# Reading substitutions in a minibinder for a DUF1902 protein

The target is a DUF1902 domain-containing protein from Malaciobacter.

Target sequence: MIIFEATIKENGIGGWFLELKDTTSQRVENCEDLKEFSETIEKMGLDYGGHVDEVKWIVDENVPQKHIVEVKEQMAKIQKELFNDSND

Starting binder: SPRLREKIRQAQAMLEFHVNESREIAKELRENGGSKQLLKDIKSLISKLKRLLQIFKSLLKKANDKEAKEIRKHIARTKETIGELEELKRQV

Predicted structure:
């Protein structure tokens, strides 16, 4: 079963990033935003023939609500773009 | 195609994010009971999941056999999560 962990983390300079961890191989990749995250999931999934069973989302300690809201806002924007693209 | 596979992964990642949100709602209800805000959050999440379901259905129309099998699993999981949220809504 192929499980990736996606952790929202503080970047130490007032922003956030996403840590994507493959729980089988322990490979770790850092992503600056949701777009880079989506690309990185696909690349890491190639280790398993493009298959990913689960993505577990984790919010790191001391992540302020402001940053969680920003992640949700990027998610909503990508969802809207996906909806528009899928109607083409 | 590579472009379609990217869209499938993006939609999957969003699904998993919403599944996590549903888990947090269940925990909040269990630990602190219902509230007007919690009910509002449940309804909002159901709406987001229904939109995501439409995205998966649209992607399914373009998918080859292997991709379609994967998307159907995501559709099933999306419907299951909506059902769990409907049950939580009744408890609030």
């Amino acid at each position: 079963m192929i499980i990736f962990e996606a952790t929202i983390k503080e970047n130490g300079i007032g922003g956030w990033f996403l840590e994507l961890k493959d729980t089988t191989s322990q490979r770790v990749e850092n992503c600056e935003d949701l777009k880079e995250f989506s690309e990185t999931i696909e690349k890491m999934g190639l280790d398993y023939g493009g298959h990913v069973d689960e993505v577990k989302w984790i919010v790191d300690e001391n992540v302020p609500q402001k940053h969680i809201v920003e992640v949700k806002e990027q998610m909503a924007k990508i969802q809207k773009e996906l909806f528009n693209d899928s109607n083409d | 195609s590579p472009r379609l596979r990217e869209k499938i992964r993006q939609a999957q990642a969003m699904l998993e994010f919403h599944v996590n949100e549903s888990r947090e709602i269940a925990k909040e209800l269990r630990e602190n009971g219902g509230s007007k805000q919690l009910l509002k959050d449940i309804k909002s999440l159901i709406s987001k999941l229904k939109r995501l379901l439409q995205i998966f259905k649209s992607l399914l129309k373009k998918a080859n056999d292997k991709e379609a099998k994967e998307i159907r699993k995501h559709i099933a999981r999306t419907k299951e999560t909506i059902g769990e949220l409907e049950e939580l809504k009744r408890q609030v």

All structures and outcomes here are computational predictions about the binding interface, not measurements.

## E16->Q

What would you expect if E16->Q were applied to the starting binder, our first parent sequence?

Result: Expect roughly unchanged binding. On binder helix 1, E16 lies against target E54 and V55, bringing like charges together. Glutamine removes the negative charge and keeps V55, but loses the packing with E54, so the effects may cancel. E16 stays.

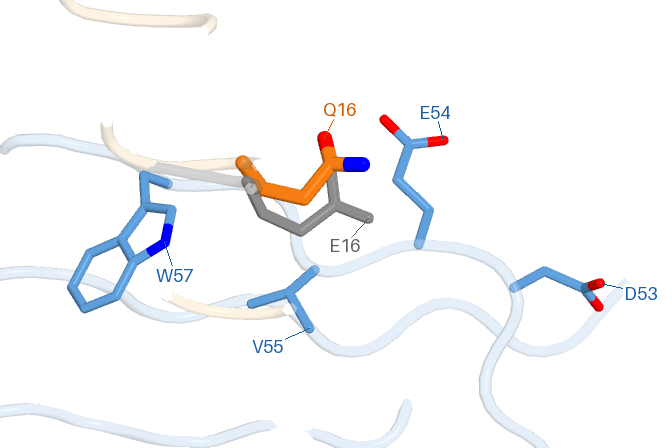
E16->Q near target D53, E54, V55 and W57, with the old side chain gray, the new one orange and target residues blue. These views use one predicted model apiece and draw its polar contacts as dashes; some don't hold up in repeat predictions, and the text doesn't count them.

## K48->R

Is the K48->R variant an improvement over the parent sequence?

Result: No, it is predicted to be on par, and K48 stays. This position on binder helix 2 hydrogen-bonds to target Q79 through its backbone, which either residue can do. Binder Q10 and M14 lose touch with target L82 at no evident cost.

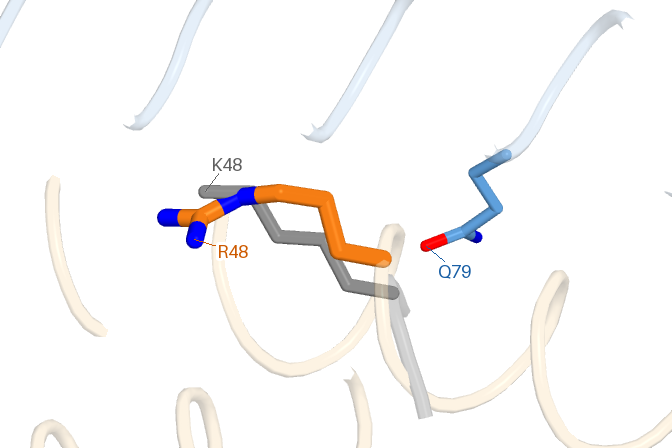
K48->R beside target Q79.

## M14->V

Assuming the M14->V variant were built, would it beat the parent sequence?

Result: Most likely, yes, and by a wide predicted margin. From binder helix 1, methionine reaches target M75, I78, Q79 and L82. Valine keeps M75 and Q79, while binder L52 gains contact with Q79 and binder E16 stops pressing against the like-charged target E54. A compact hydrophobic side chain may let this target helix sit more comfortably against the binder. V14 is carried forward.

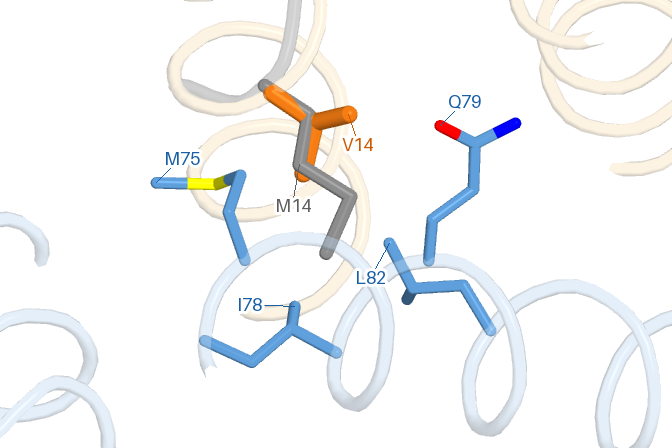
M14->V among target M75, I78, Q79 and L82.

## R51->I and Q54->E

Does the variant with R51->I and Q54->E lose affinity for the target?

Result: Yes, predicted affinity falls, and neither is kept. On binder helix 2, R51 grazes target Q79 and F83, and Q54 grazes F83. Isoleucine settles against F83, but glutamate finds no lasting partner. The backbone hydrogen bond from binder A13 to target W57 also disappears. The cost cannot be divided between the substitutions.

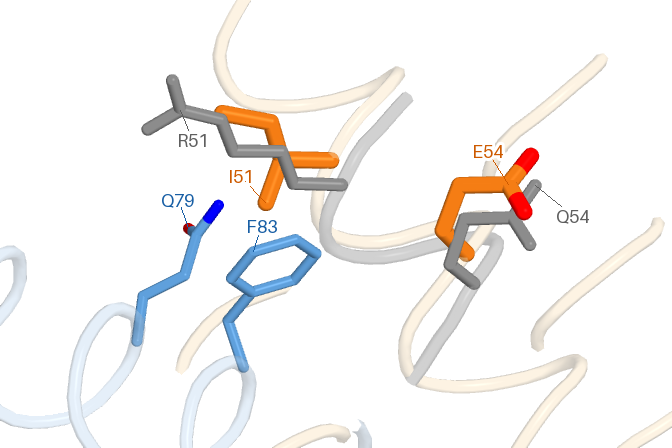
R51->I and Q54->E near target Q79 and F83.

## N20->M and K73->G

True or false: relative to the parent sequence, N20->M with K73->G would favor binding.

Result: False; modelled binding is about the same. Methionine on binder helix 1 rests on target W57, as asparagine does. Glycine on helix 3 gives up only faint contacts with target H51 and D53, and binder E70 picks up a hydrogen bond to H51. The parent sequence is unchanged.

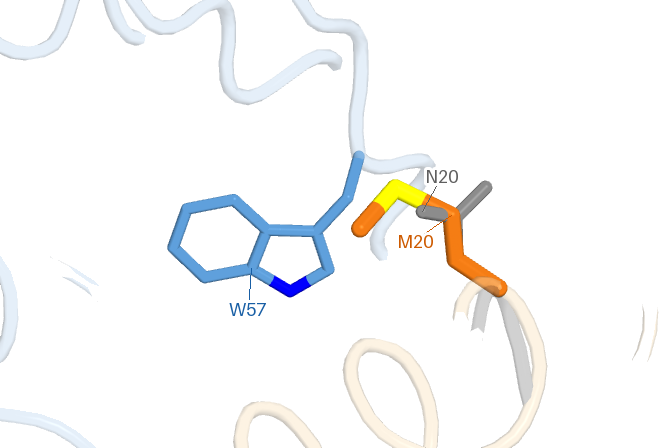
N20->M beside target W57.

## E6->Q and V14->M

What would you expect if E6->Q and V14->M were applied together?

Result: Expect much weaker binding, so neither is kept. Binder position 6 touches target E42 either way. Methionine again spreads across target M75, I78, Q79 and L82, and binder L52 loses Q79. Since this reverses the earlier gain, position 14 is the likely cause: touching more residues need not mean fitting better.

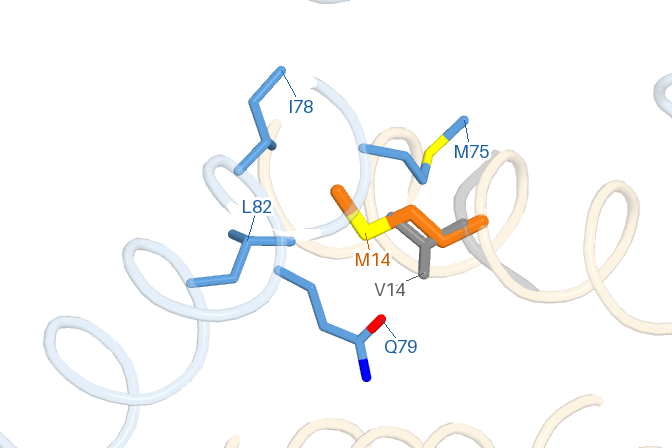
V14->M among target M75, I78, Q79 and L82.

## E21->W

Is the E21->W variant an improvement over the parent sequence?

Result: No, it is a predicted step backward. E21, on binder helix 1, forms a salt bridge with target K72. Tryptophan leans on that lysine but offers no opposite charge, which probably explains the loss. E21 stays.

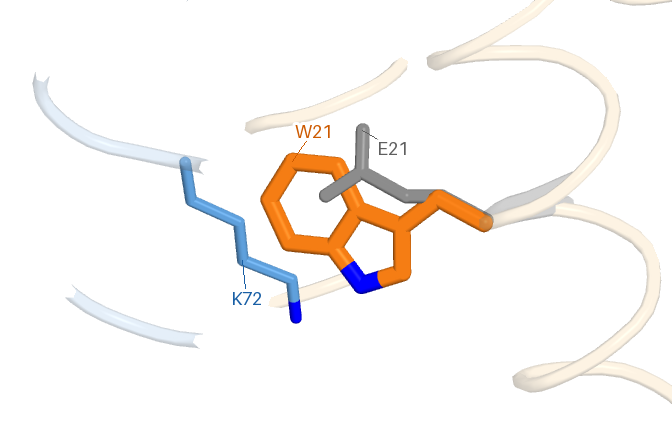
E21->W beside target K72.

## V14->N and H18->S

If a variant with V14->N and H18->S were built, would it beat the parent sequence?

Result: Probably not; it is predicted to fall short. Asparagine hydrogen-bonds to the backbone of target M75 but gives up valine's packing with Q79. One turn along the binder helix, the shorter serine loses histidine's hydrogen bond to the same Q79. Either loss could matter, and neither substitution is kept.

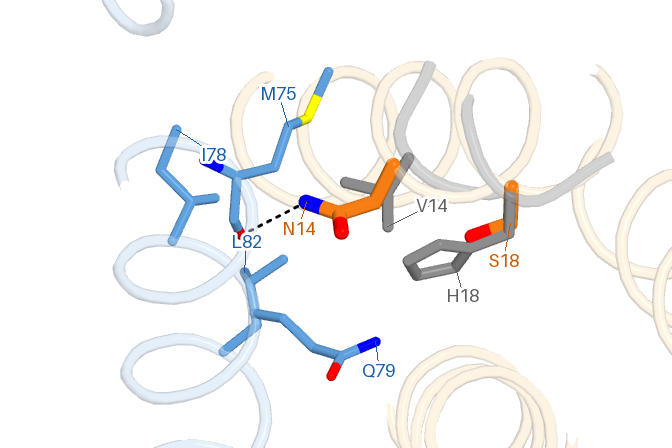
V14->N and H18->S near target M75, I78, Q79 and L82.

## N20->I and R51->L

Does the variant with N20->I and R51->L lose affinity?

Result: Yes, computed affinity drops. Isoleucine only skims target W57, where asparagine sits snugly. Leucine makes fuller contact with target Q79 and F83 than arginine does, but binder L52 loses Q79. The added hydrophobic packing apparently fails to offset what is lost, and the parent sequence stands.

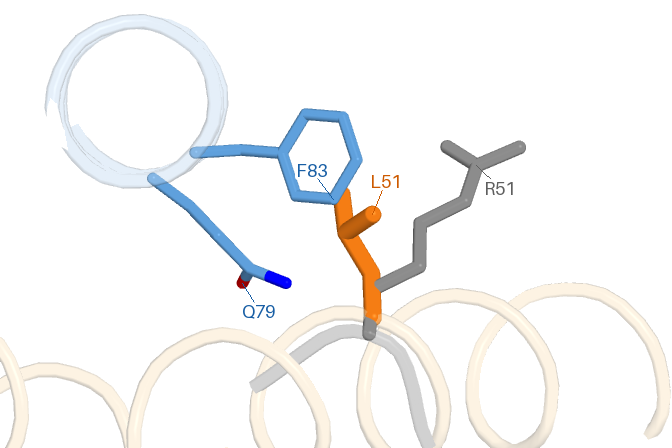
R51->L near target Q79 and F83.

## K7->H

True or false: relative to the parent sequence, K7->H would favor binding.

Result: False; it is predicted to disfavor binding. At this early position on binder helix 1, both residues lie against target L82, so the contacts do not explain the drop. Lysine's positive charge may suit nearby target D85 better than a mostly neutral histidine. K7 stays.

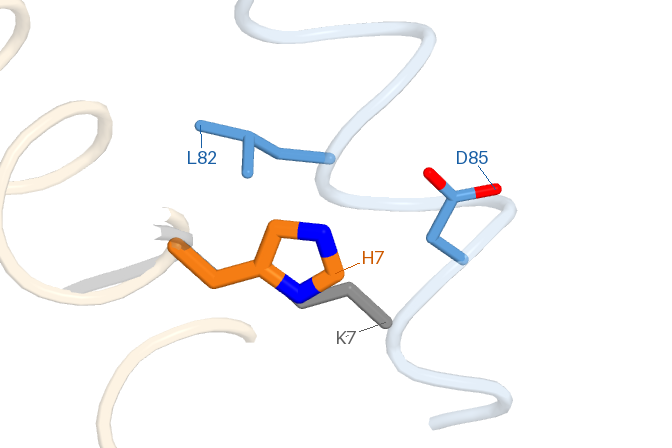
K7->H near target L82 and D85.

## Q10->S and V14->K

What would you expect from applying Q10->S and V14->K to the binder?

Result: Expect far weaker binding, and neither is kept. In the parent sequence, Q10 meets target S38 and L82, and V14 meets target M75 and Q79. The variant cannot be placed reliably on the target, so its contacts are unknown. A long, charged lysine plausibly fits poorly where valine works, though shortening Q10 may contribute.

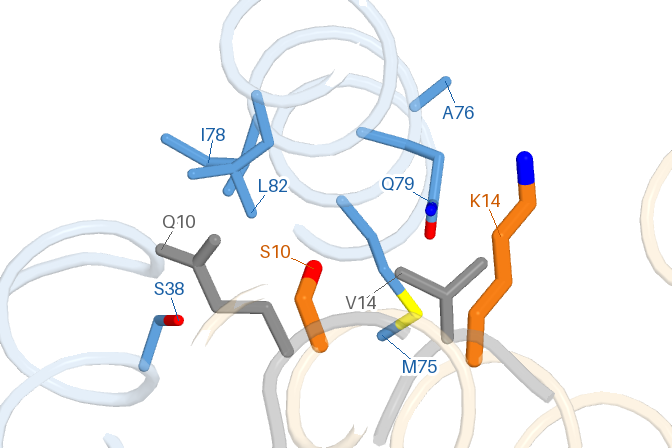
Q10->S and V14->K with target S38, M75, A76, I78, Q79 and L82.

## I55->E

Is the I55->E variant an improvement over the parent sequence?

Result: No, the prediction is a large step backward. I55, on binder helix 2, nestles against target L82 and F83. Glutamate keeps only L82, and binder S58 loses target S86. Putting a charge on this oily patch is probably costly, because the carboxylate must shed water. I55 stays.

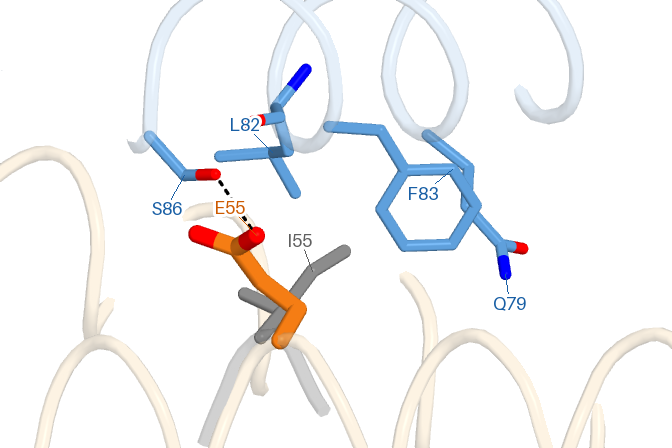
I55->E near target Q79, L82, F83 and S86.

## F17->K and N20->H

Assuming the variant with F17->K and N20->H were built, would it beat the parent sequence?

Result: Most likely, yes; predicted binding improves. On binder helix 1, F17 contacts target W57, V71, K72 and M75. Lysine keeps W57 and M75, presumably through its hydrocarbon stem, while histidine extends position 20 along the target strand to cover K56 as well as W57.

Farther away, binder R9 gains a salt bridge with target E42 and packing with S38 and E39, while binder R9 and Q12 lose hydrogen bonds to the target backbone at G50 and V52. Neither substitution can take sole credit, and both are carried forward.

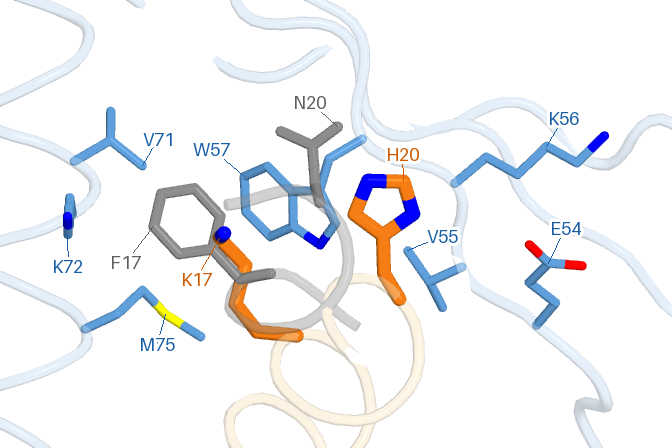
F17->K and N20->H with target E54, V55, K56, W57, V71, K72 and M75.

## K7->H and R9->K

Does the variant with K7->H and R9->K lose affinity relative to the new parent sequence?

Result: Yes, predicted affinity falls sharply, and neither is kept. Binder K7 now forms a salt bridge with target D85, as binder R9 does with target E42. Histidine would largely give up the charge, and lysine lacks arginine's reach and broad hydrogen-bonding tip. Both bridges may suffer, but no dependable bound arrangement emerges to confirm this.

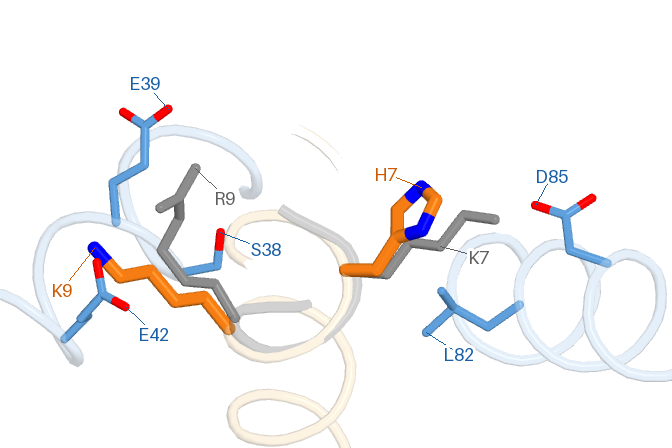
K7->H and R9->K overlaid on the parent's pose, with target S38, E39, E42, L82 and D85.

## R51->I

True or false: R51->I on its own would favor binding.

Result: False; it is predicted to disfavor binding strongly. Binder R51 now rests against target F83, and with isoleucine the binder's placement becomes uncertain. Arginine's long chain and flat, charged tip may suit the aromatic ring, which would also fit the losses in the earlier paired variants carrying isoleucine or leucine here. R51 stays.

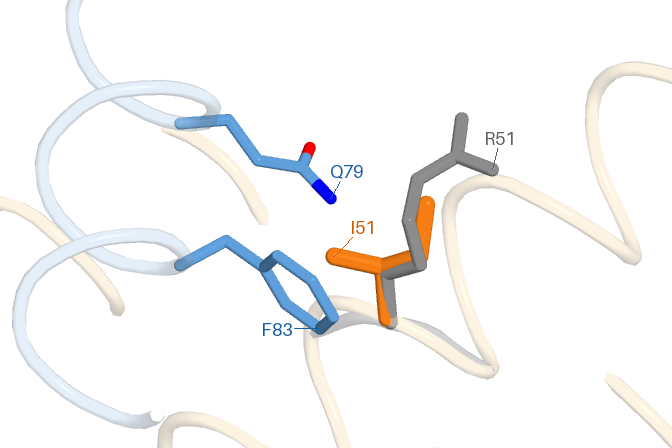
R51->I overlaid on the parent's pose, near target Q79 and F83.

## E6->H and A13->L

What would you expect if the binder carried E6->H and A13->L?

Result: Expect weaker binding. On helix 1, E6 only brushes target K35, whereas histidine hydrogen-bonds to target E42. Binder A13 sits on target F37 and S38, while leucine reaches F37, I41 and V55. Meanwhile, binder K7 loses its bridge to target D85, and binder R9 leaves target S38 and E39. The added bulk may unsettle neighboring contacts, and neither substitution is kept.

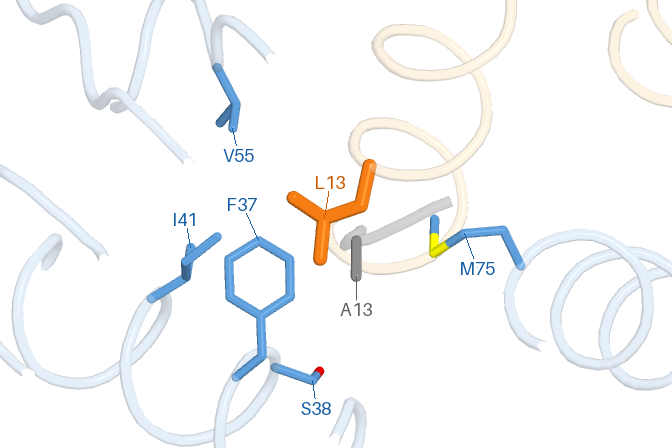
A13->L among target F37, S38, I41, V55 and M75.

## R51->H and I55->Y

Is the variant with R51->H and I55->Y an improvement over the parent sequence?

Result: No, it is a major step backward in predicted binding. Binder R51 and I55 both contact target F83, and I55 also covers L82. The variant has no trustworthy docked structure. Histidine may be too short or tyrosine too bulky for this patch, and the parent sequence stands.

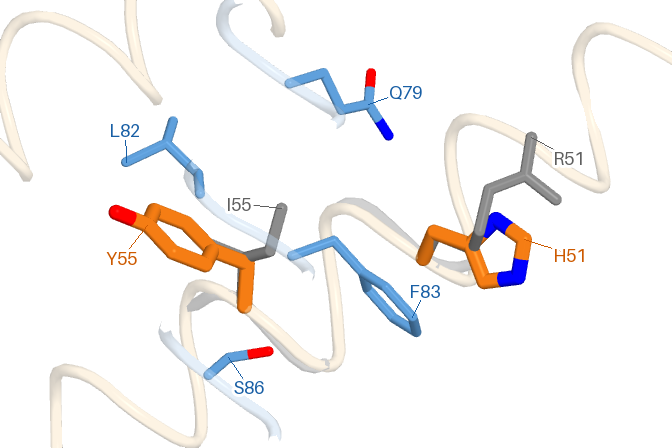
R51->H and I55->Y overlaid on the parent's pose, with target Q79, L82, F83 and S86.

## E16->L

Assuming the E16->L variant were built, would it beat the parent sequence?

Result: Probably not; they are predicted to be even. Binder E16 touches target V55, and leucine adds V52 and E54. Binder R77 gains target D53, but binder V14 loses target I78. As with glutamine, removing this charge brings no net benefit, so E16 stays.

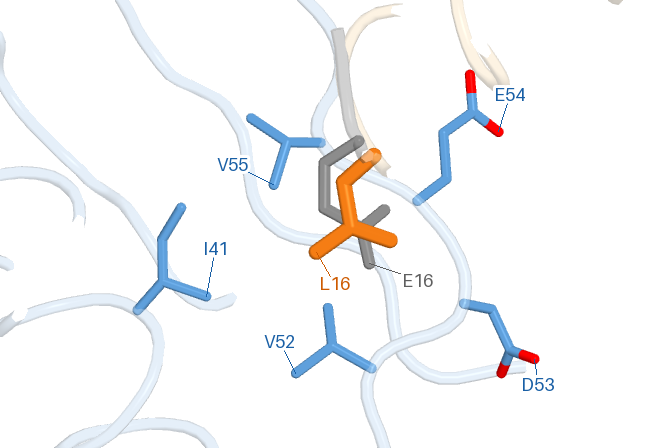
E16->L near target I41, V52, D53, E54 and V55.

## Q10->M

Does the Q10->M variant lose affinity for the target?

Result: Yes, modelled affinity is lost. Binder Q10 now lies against target I78, and methionine adds F37 and S38. The binder shifts, however, and its R9 trades packing along target S38, E39 and E42 for contacts with G50 and V52. That rearrangement may outweigh the local gain. Q10 stays.

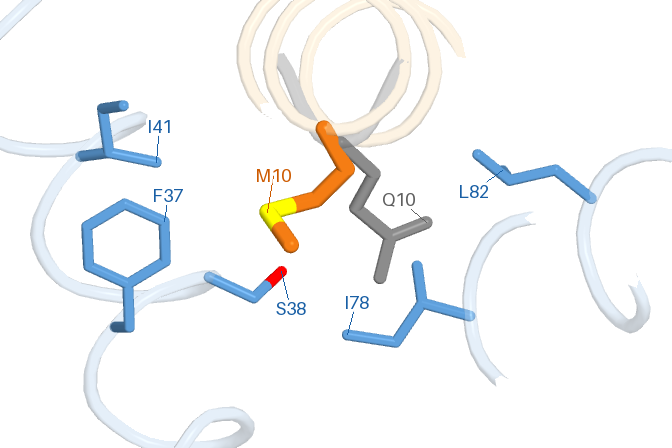
Q10->M with the old binder overlaid on the new pose, near target F37, S38, I41, I78 and L82.

## What this target wants from a binder

The best design overall carries M14->V, F17->K and N20->H, and is predicted to bind far better than the start, with a confidently modelled interface.

Final binder: SPRLREKIRQAQAVLEKHVHESREIAKELRENGGSKQLLKDIKSLISKLKRLLQIFKSLLKKANDKEAKEIRKHIARTKETIGELEELKRQV

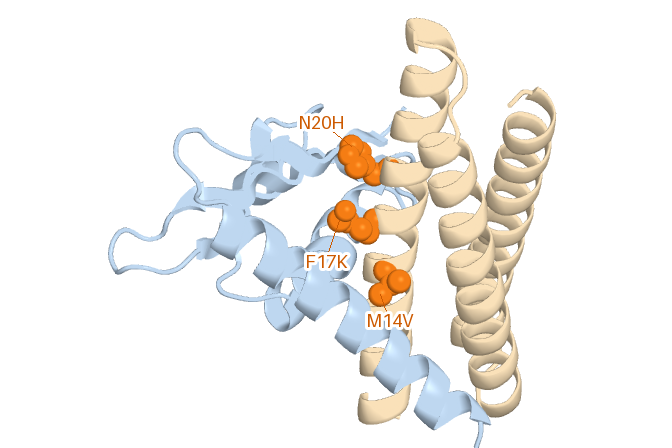
The whole final complex, with the target pale blue, the binder pale orange and the side chains changed by M14->V, F17->K and N20->H as orange spheres.

Along the target's helical stretch from M75 to F83, the predictions favor compact hydrophobic side chains at binder V14 and I55, arginine at 51 against F83, and a hydrogen-bonding H18 beside Q79. Facing target K56 and W57, they favor binder K17 and H20 as a pair. They also favor keeping binder K7 and R9 positive opposite target D85 and E42, along with a polar Q10, an acidic E21 and, less certainly, a small A13. Binder positions 16 and 48 tolerate the substitutions tried.

The predictions argue against methionine at binder positions 10 or 14, an acid at 55, tryptophan at 21 and replacing R51. Polar or charged residues at 14 also look unfavorable, though they appear only in paired substitutions. Overall, the predictions favor side chains that fit without disturbing their neighbors over ones that simply reach more of the target.